# Mutating a minibinder against an EfeO-type cupredoxin-like protein

The target is an EfeO-type cupredoxin-like domain-containing protein.

Target sequence: MSKFLRASLLMLSLGVVMPAFAGLPSYDLELKDGALNPSTLEVKAGERFKLNLHNTGKGPVEFESQRLRQEKVLAPGAKSFVVIPPLKKGEYEFFDEFHLPDAKGKIIVQ

Starting binder sequence: GLSELEEYQLWAALSDELKQHPERGDETLPQMSRAIKEIAKFSPGYAAVARARLDLHVAAHRAAQ

The predicted pose of the binder on its target:
Amino acid sequence: MSKFLRASLLMLSLGVVMPAFAGLPSYDLELKDGALNPSTLEVKAGERFKLNLHNTGKGPVEFESQRLRQEKVLAPGAKSFVVIPPLKKGEYEFFDEFHLPDAKGKIIVQ
Amino acid sequence: GLSELEEYQLWAALSDELKQHPERGDETLPQMSRAIKEIAKFSPGYAAVARARLDLHVAAHRAAQ
């Protein structure tokens, strides 16, 4: 009878958080009408990671990188993400083509 | 018609579609061109950048045929 709540309670118990090193490292990038925050991101070599993207501006923006083979356009207010495969040590430039030449950043992999 | 925000959202969605399914360029690229023409009515600067990028995608699609 009252057992229809069992699925809800089970889903809540499955919400118990795994230790942090069991999940992907995650970083946030805000894009706002040509501003990139942060403009420099440091990550570990050989480690896959998630980059969360949030357009907080009023026009379209882009996360683009030739070396990362990434191109993601975001409408105003959009939230998205990209998952970056493990990278070799180096610097990986990214930019927002709609706001060049100023809208440039880099990921430092070491 | 679509609002200004909806035109930007359509352009972003079509850009993702082209990236995920480049083989569907014959269908996607004309839709992107139409979206750019609508954006030009209220944001000619963004439309100009988007048009330049679209031309590169058209050339790449034709070379892959």

Nothing here is measured: every structure and every effect on binding comes from a computational prediction.

## Helices 1 and 3 of the binder

What does Trp11→Tyr, in the binder's first helix, do to the starting design?

Prediction: The modelled interface deteriorates sharply. Trp11 only grazes target Val73 and Phe98, yet with the smaller tyrosine the binder cannot be placed reliably on the target. Such light contacts do not explain so large a loss. The starting design stays.

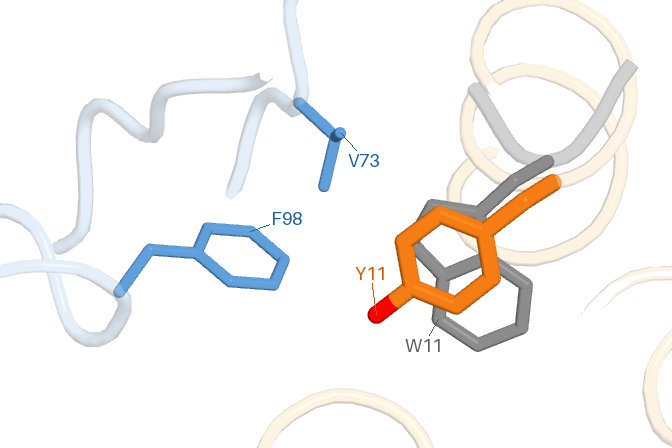
Trp11→Tyr overlaid on the earlier pose, with the old side chain in gray, the new one in orange, and target Val73 and Phe98 in blue. In every panel, a dashed line is a polar contact in that particular model; a bond that most other predictions lack is treated as absent in the text.

How does the binder respond to Val49→Ile in helix 3?

Prediction: Predicted binding is greatly reduced, so valine remains. Val49 rests against target loop residues Glu97 and Phe98, whereas the isoleucine design has no dependable pose. A longer side chain that still branches next to the backbone may fit awkwardly here.

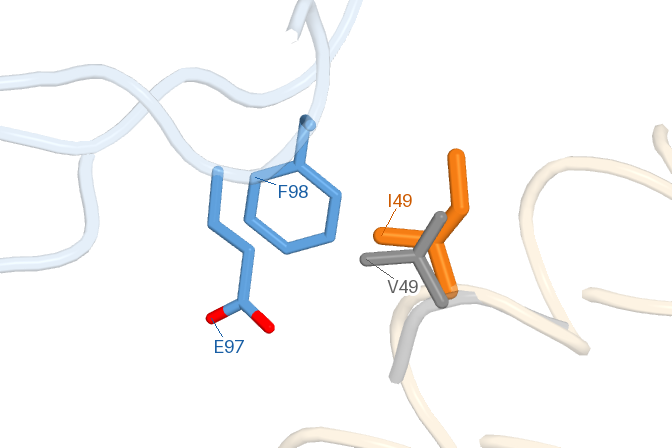
Val49→Ile overlaid on the earlier pose, beside target Glu97 and Phe98.

What about Leu56→Arg, further along helix 3?

Prediction: This mutation is predicted to boost binding. Leu56 has no lasting contact with the target, but arginine forms a salt bridge with target Glu97. Its long, positively charged side chain probably suits this acidic part of the surface. Arg56 is carried forward in the best design so far.

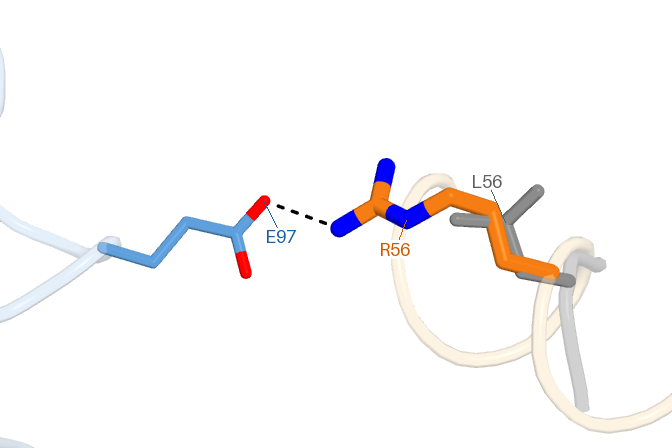
Leu56→Arg with target Glu97.

With Arg56 in place, what follows from Tyr8→Met in helix 1?

Prediction: Modelled binding is much reduced, and the mutation is dropped. Tyr8 lies against target Pro60 and Pro76; with methionine, the arrangement of the complex becomes uncertain. Aromatic rings stack well on prolines, and a thin, flexible chain may be a poor substitute.

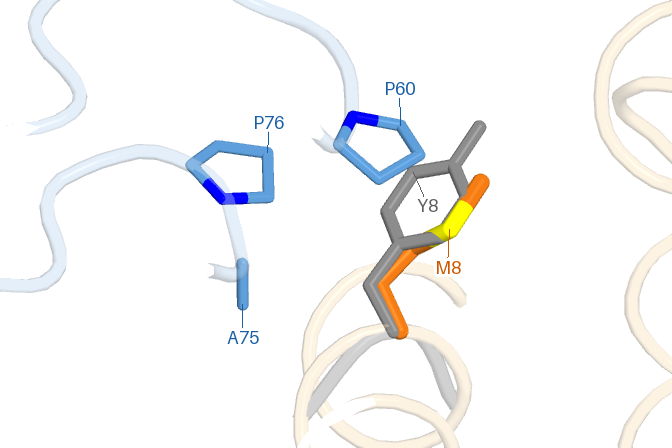
Tyr8→Met overlaid on the earlier pose, with target Pro60, Ala75 and Pro76.

Does Ser15→Gln, also in helix 1, make a difference?

Prediction: It is predicted to diminish binding. Serine and glutamine both touch Val73 on a target strand, so the longer side chain gains no new partner. Holding a flexible, polar amide against a hydrophobic residue may carry a cost. Ser15 is kept.

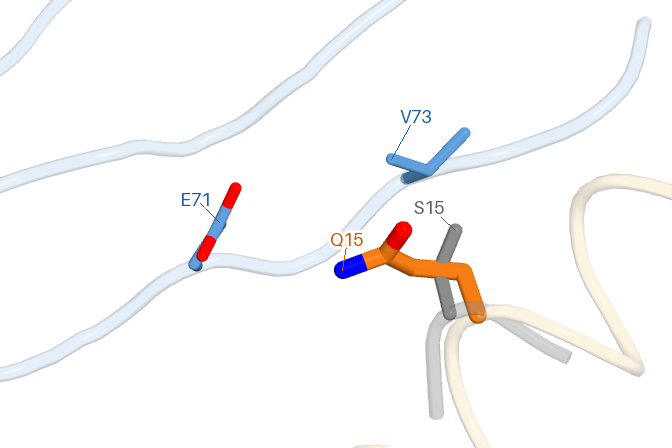
Ser15→Gln near target Glu71 and Val73.

## Facing the target's loops

What happens with Tyr46→Ile in binder helix 3?

Prediction: The modelled interface deteriorates severely. Tyr46 nestles against target Gly59, Pro60, Phe98 and His99, and hydrogen-bonds to His99. The isoleucine design finds no convincing placement, plausibly because it lacks both the broad ring and the hydroxyl. Tyrosine stays.

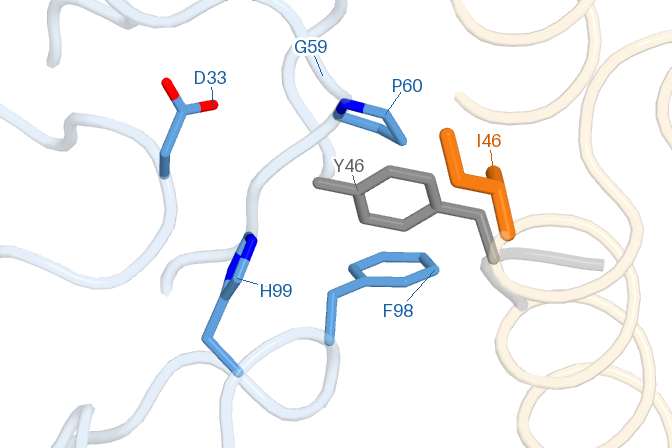
Tyr46→Ile overlaid on the earlier pose, among target Asp33, Gly59, Pro60, Phe98 and His99.

And how does Tyr46→Leu compare with the best design so far?

Prediction: Predicted binding is again greatly reduced, with no reliable pose, and Tyr46 is retained. Leucine branches differently from isoleucine but fares similarly, which suggests that these target loops favor something tyrosine supplies. Neither design separates the ring's contribution from the hydrogen bond's.

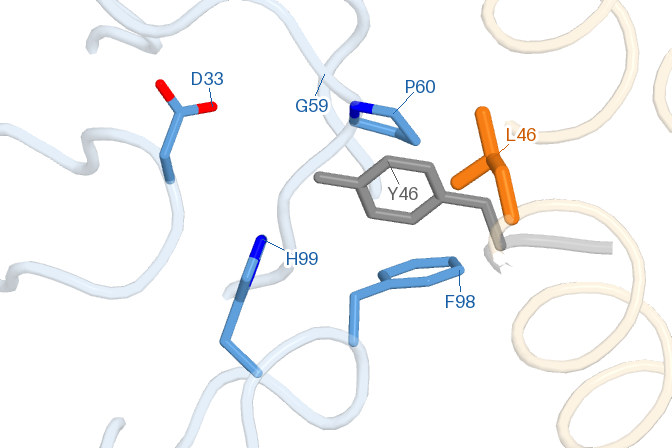
Tyr46→Leu overlaid on the earlier pose, among target Asp33, Gly59, Pro60, Phe98 and His99.

What is the effect of Tyr8→Trp in helix 1?

Prediction: Predicted binding is greatly improved. Tryptophan keeps tyrosine's contacts with target Pro60 and Pro76 and adds Ala75 and Phe98, although binder Ser15 loosens its contact with target Val73. Together with the methionine result, this suggests that position 8 benefits from a wide, flat ring spanning several loops. Trp8 joins Arg56 in the best design so far.

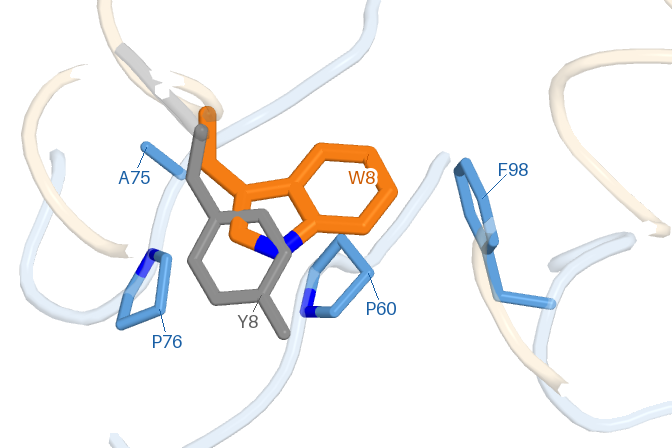
Tyr8→Trp with target Pro60, Ala75, Pro76 and Phe98.

## Around the target's strands

What does reversing a charge with Lys19→Asp in helix 1 do?

Prediction: Modelled binding is essentially unchanged. Either residue only brushes target Glu71. Elsewhere, binder Arg56 gains salt bridges to target Glu62 and Glu64 and leans on Glu71, while binder Arg53 loses its packing and salt bridge with Glu97. These shifts may offset each other. Lys19 remains.

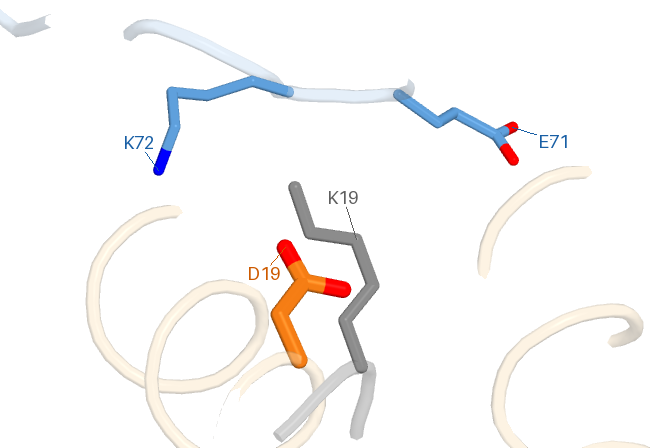
Lys19→Asp near target Glu71 and Lys72.

How does Ala50→Trp in helix 3 fare?

Prediction: It is predicted to diminish binding strongly and is not kept. Ala50 scarcely reaches target Phe98, whereas tryptophan presses against Glu62, Val73 and Phe98. More contact need not mean a better fit: the bulky ring may crowd the interface or shield the charged Glu62 from water.

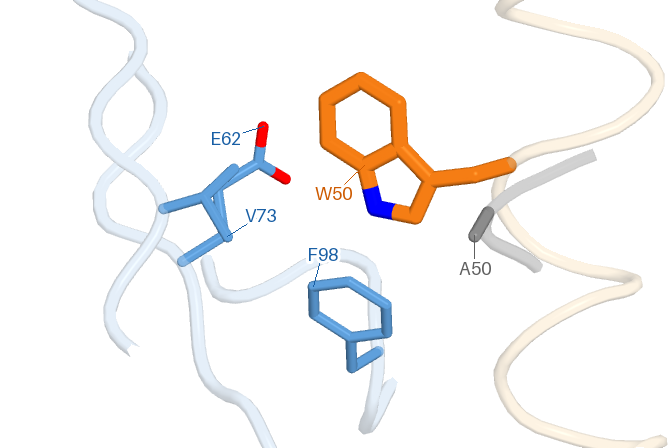
Ala50→Trp with target Glu62, Val73 and Phe98.

## Along helix 1

What does Trp11→Tyr do when made in the best design so far?

Prediction: This time the modelled interface improves, and Tyr11 is carried forward. Where tryptophan only skims target Val73 and Phe98, tyrosine settles onto Val73. Binder Lys19 also gains a hydrogen bond to the backbone of target Arg69, while binder Arg53 lets go of target Glu97.

The same mutation is strongly unfavorable in the starting design. Trp8 and Arg56 have arrived since, and either or both may seat the binder in a way that suits the smaller ring.

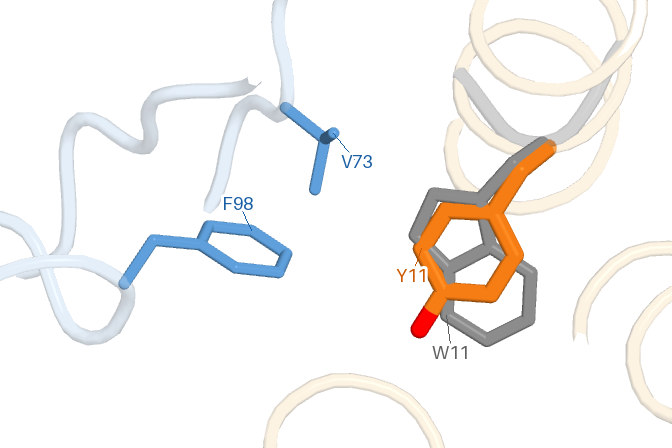
Trp11→Tyr with the old binder overlaid on the new pose, beside target Val73 and Phe98.

Does removing a charge with Glu6→Gln matter?

Prediction: Predicted binding is about the same. Neither side chain, near the start of helix 1, keeps up any contact with the target, so the charge probably has little bearing on the interface. Glu6 stays.

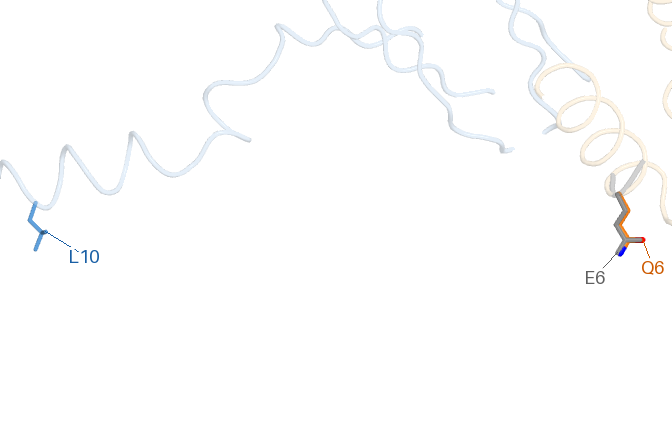
Glu6→Gln with target Leu10.

What comes of lengthening a side chain with Ala12→Met?

Prediction: Computed binding is roughly unchanged. Alanine sits on target Val73, while methionine reaches Leu74, Ala75 and Ala78 instead. Binder Gln9 loses target Ala75, and binder Arg53 picks up Val73. Binder Lys19 moves its hydrogen bond from the backbone of target Arg69 to that of Glu71, and nears the like charge of target Lys72. Gains and losses appear to cancel, and Ala12 is retained.

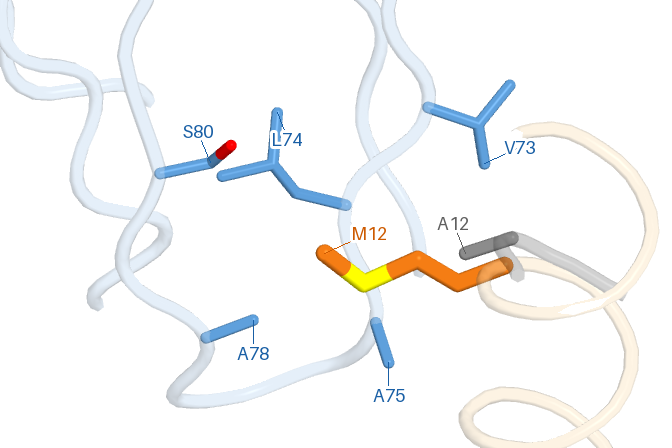
Ala12→Met with target Val73, Leu74, Ala75, Ala78 and Ser80.

## Near target Phe98 and Val73

What is the result of Ala50→Glu in binder helix 3?

Prediction: The modelled interface deteriorates markedly, so Ala50 stays. Alanine now lies against target Phe98, as does glutamate. Binder Arg53 gains packing against target Glu62 and a salt bridge to Glu97, but in helix 1, Gln9, Ala12 and Lys19 lose their respective contacts with target Ala75, Val73 and Arg69. As with tryptophan, the side chain may be too large for the space, and a negative charge near the target's glutamates could add to the cost.

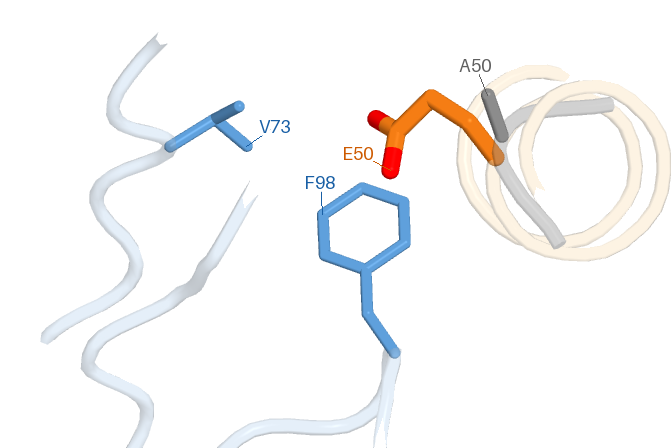
Ala50→Glu with target Val73 and Phe98.

One position earlier, what does Val49→Arg bring?

Prediction: The modelled interface holds about level. Arginine keeps valine's packing against target Phe98, gives up that against Glu97, and hydrogen-bonds to the backbone of Glu97, Phe98 and Leu100. Its flexibility may let it fit where isoleucine struggles, though the two mutations are made in different backgrounds. With no clear gain, Val49 remains.

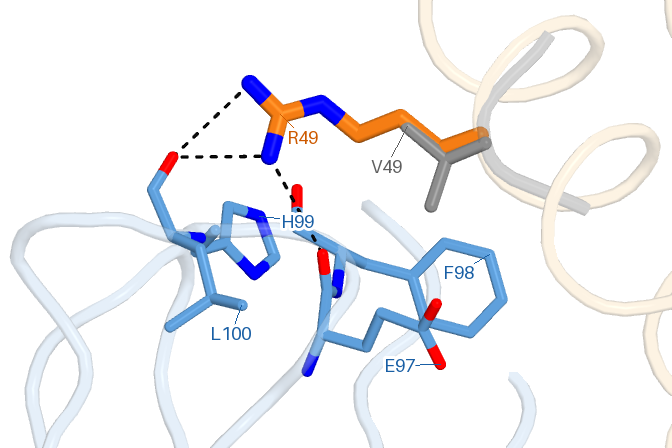
Val49→Arg with target Glu97, Phe98, His99 and Leu100.

How does the design respond to Ser15→Tyr in helix 1?

Prediction: Predicted binding is reduced, and serine stays. Ser15 makes only glancing contact with target Val73; tyrosine rests on Glu71 and Val73 and hydrogen-bonds to Glu71. However, target Glu71 loses its hydrogen bond from binder His57 and its packing with binder Arg53, which regains its contacts with target Glu97. Binder Lys19 also loses its bond to target Arg69. Taken with the glutamine result, this suggests that larger side chains here cost more than they add.

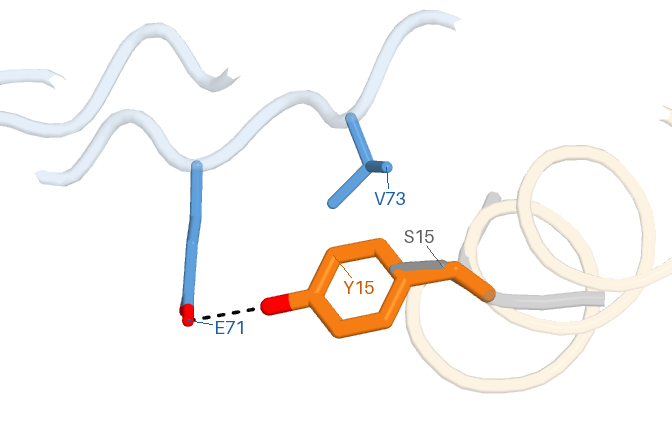
Ser15→Tyr with target Glu71 and Val73.

## The whole interface

The best design overall combines Tyr8→Trp, Trp11→Tyr and Leu56→Arg. Its interface is modelled with confidence, and its predicted binding is greatly improved over the start.

Final binder sequence: GLSELEEWQLYAALSDELKQHPERGDETLPQMSRAIKEIAKFSPGYAAVARARLDRHVAAHRAAQ

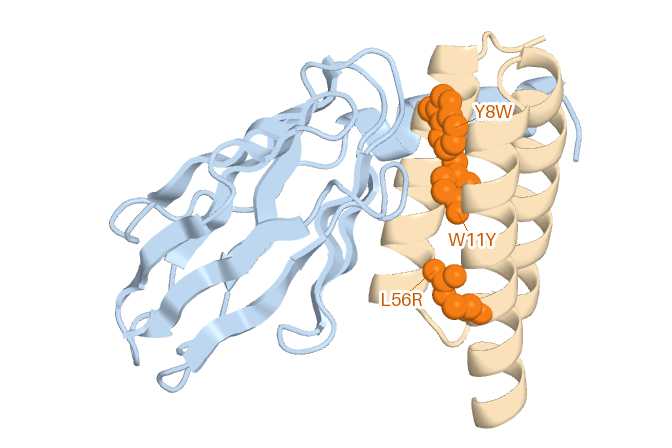
The final complex, with the target in pale blue, the binder in pale orange, and the side chains that differ from the start as orange spheres.

The predictions favor aromatic side chains against the target's loops: tryptophan at binder position 8, across Pro60, Ala75, Pro76 and Phe98, and tyrosine at 46, packed between loops and hydrogen-bonded to His99. Target Val73 is covered by binder Ala12 and Tyr11, the latter favored only in the design already carrying Trp8 and Arg56.

They also favor complementary charges. Binder Arg56 pairs with target Glu97, and the final model matches binder Arg53 with target Glu62 and Glu71, and binder Asp16 with target Lys72, although positions 53 and 16 are never varied.

Binder positions 15 and 50 are best kept small, as serine and alanine, while 49 accepts valine or arginine, and 6, 12 and 19 tolerate the mutations tried. The predictions argue against aliphatic replacements at 8 or 46, isoleucine at 49 (at least in the starting design), and larger side chains at 15 or 50, even when they add contacts.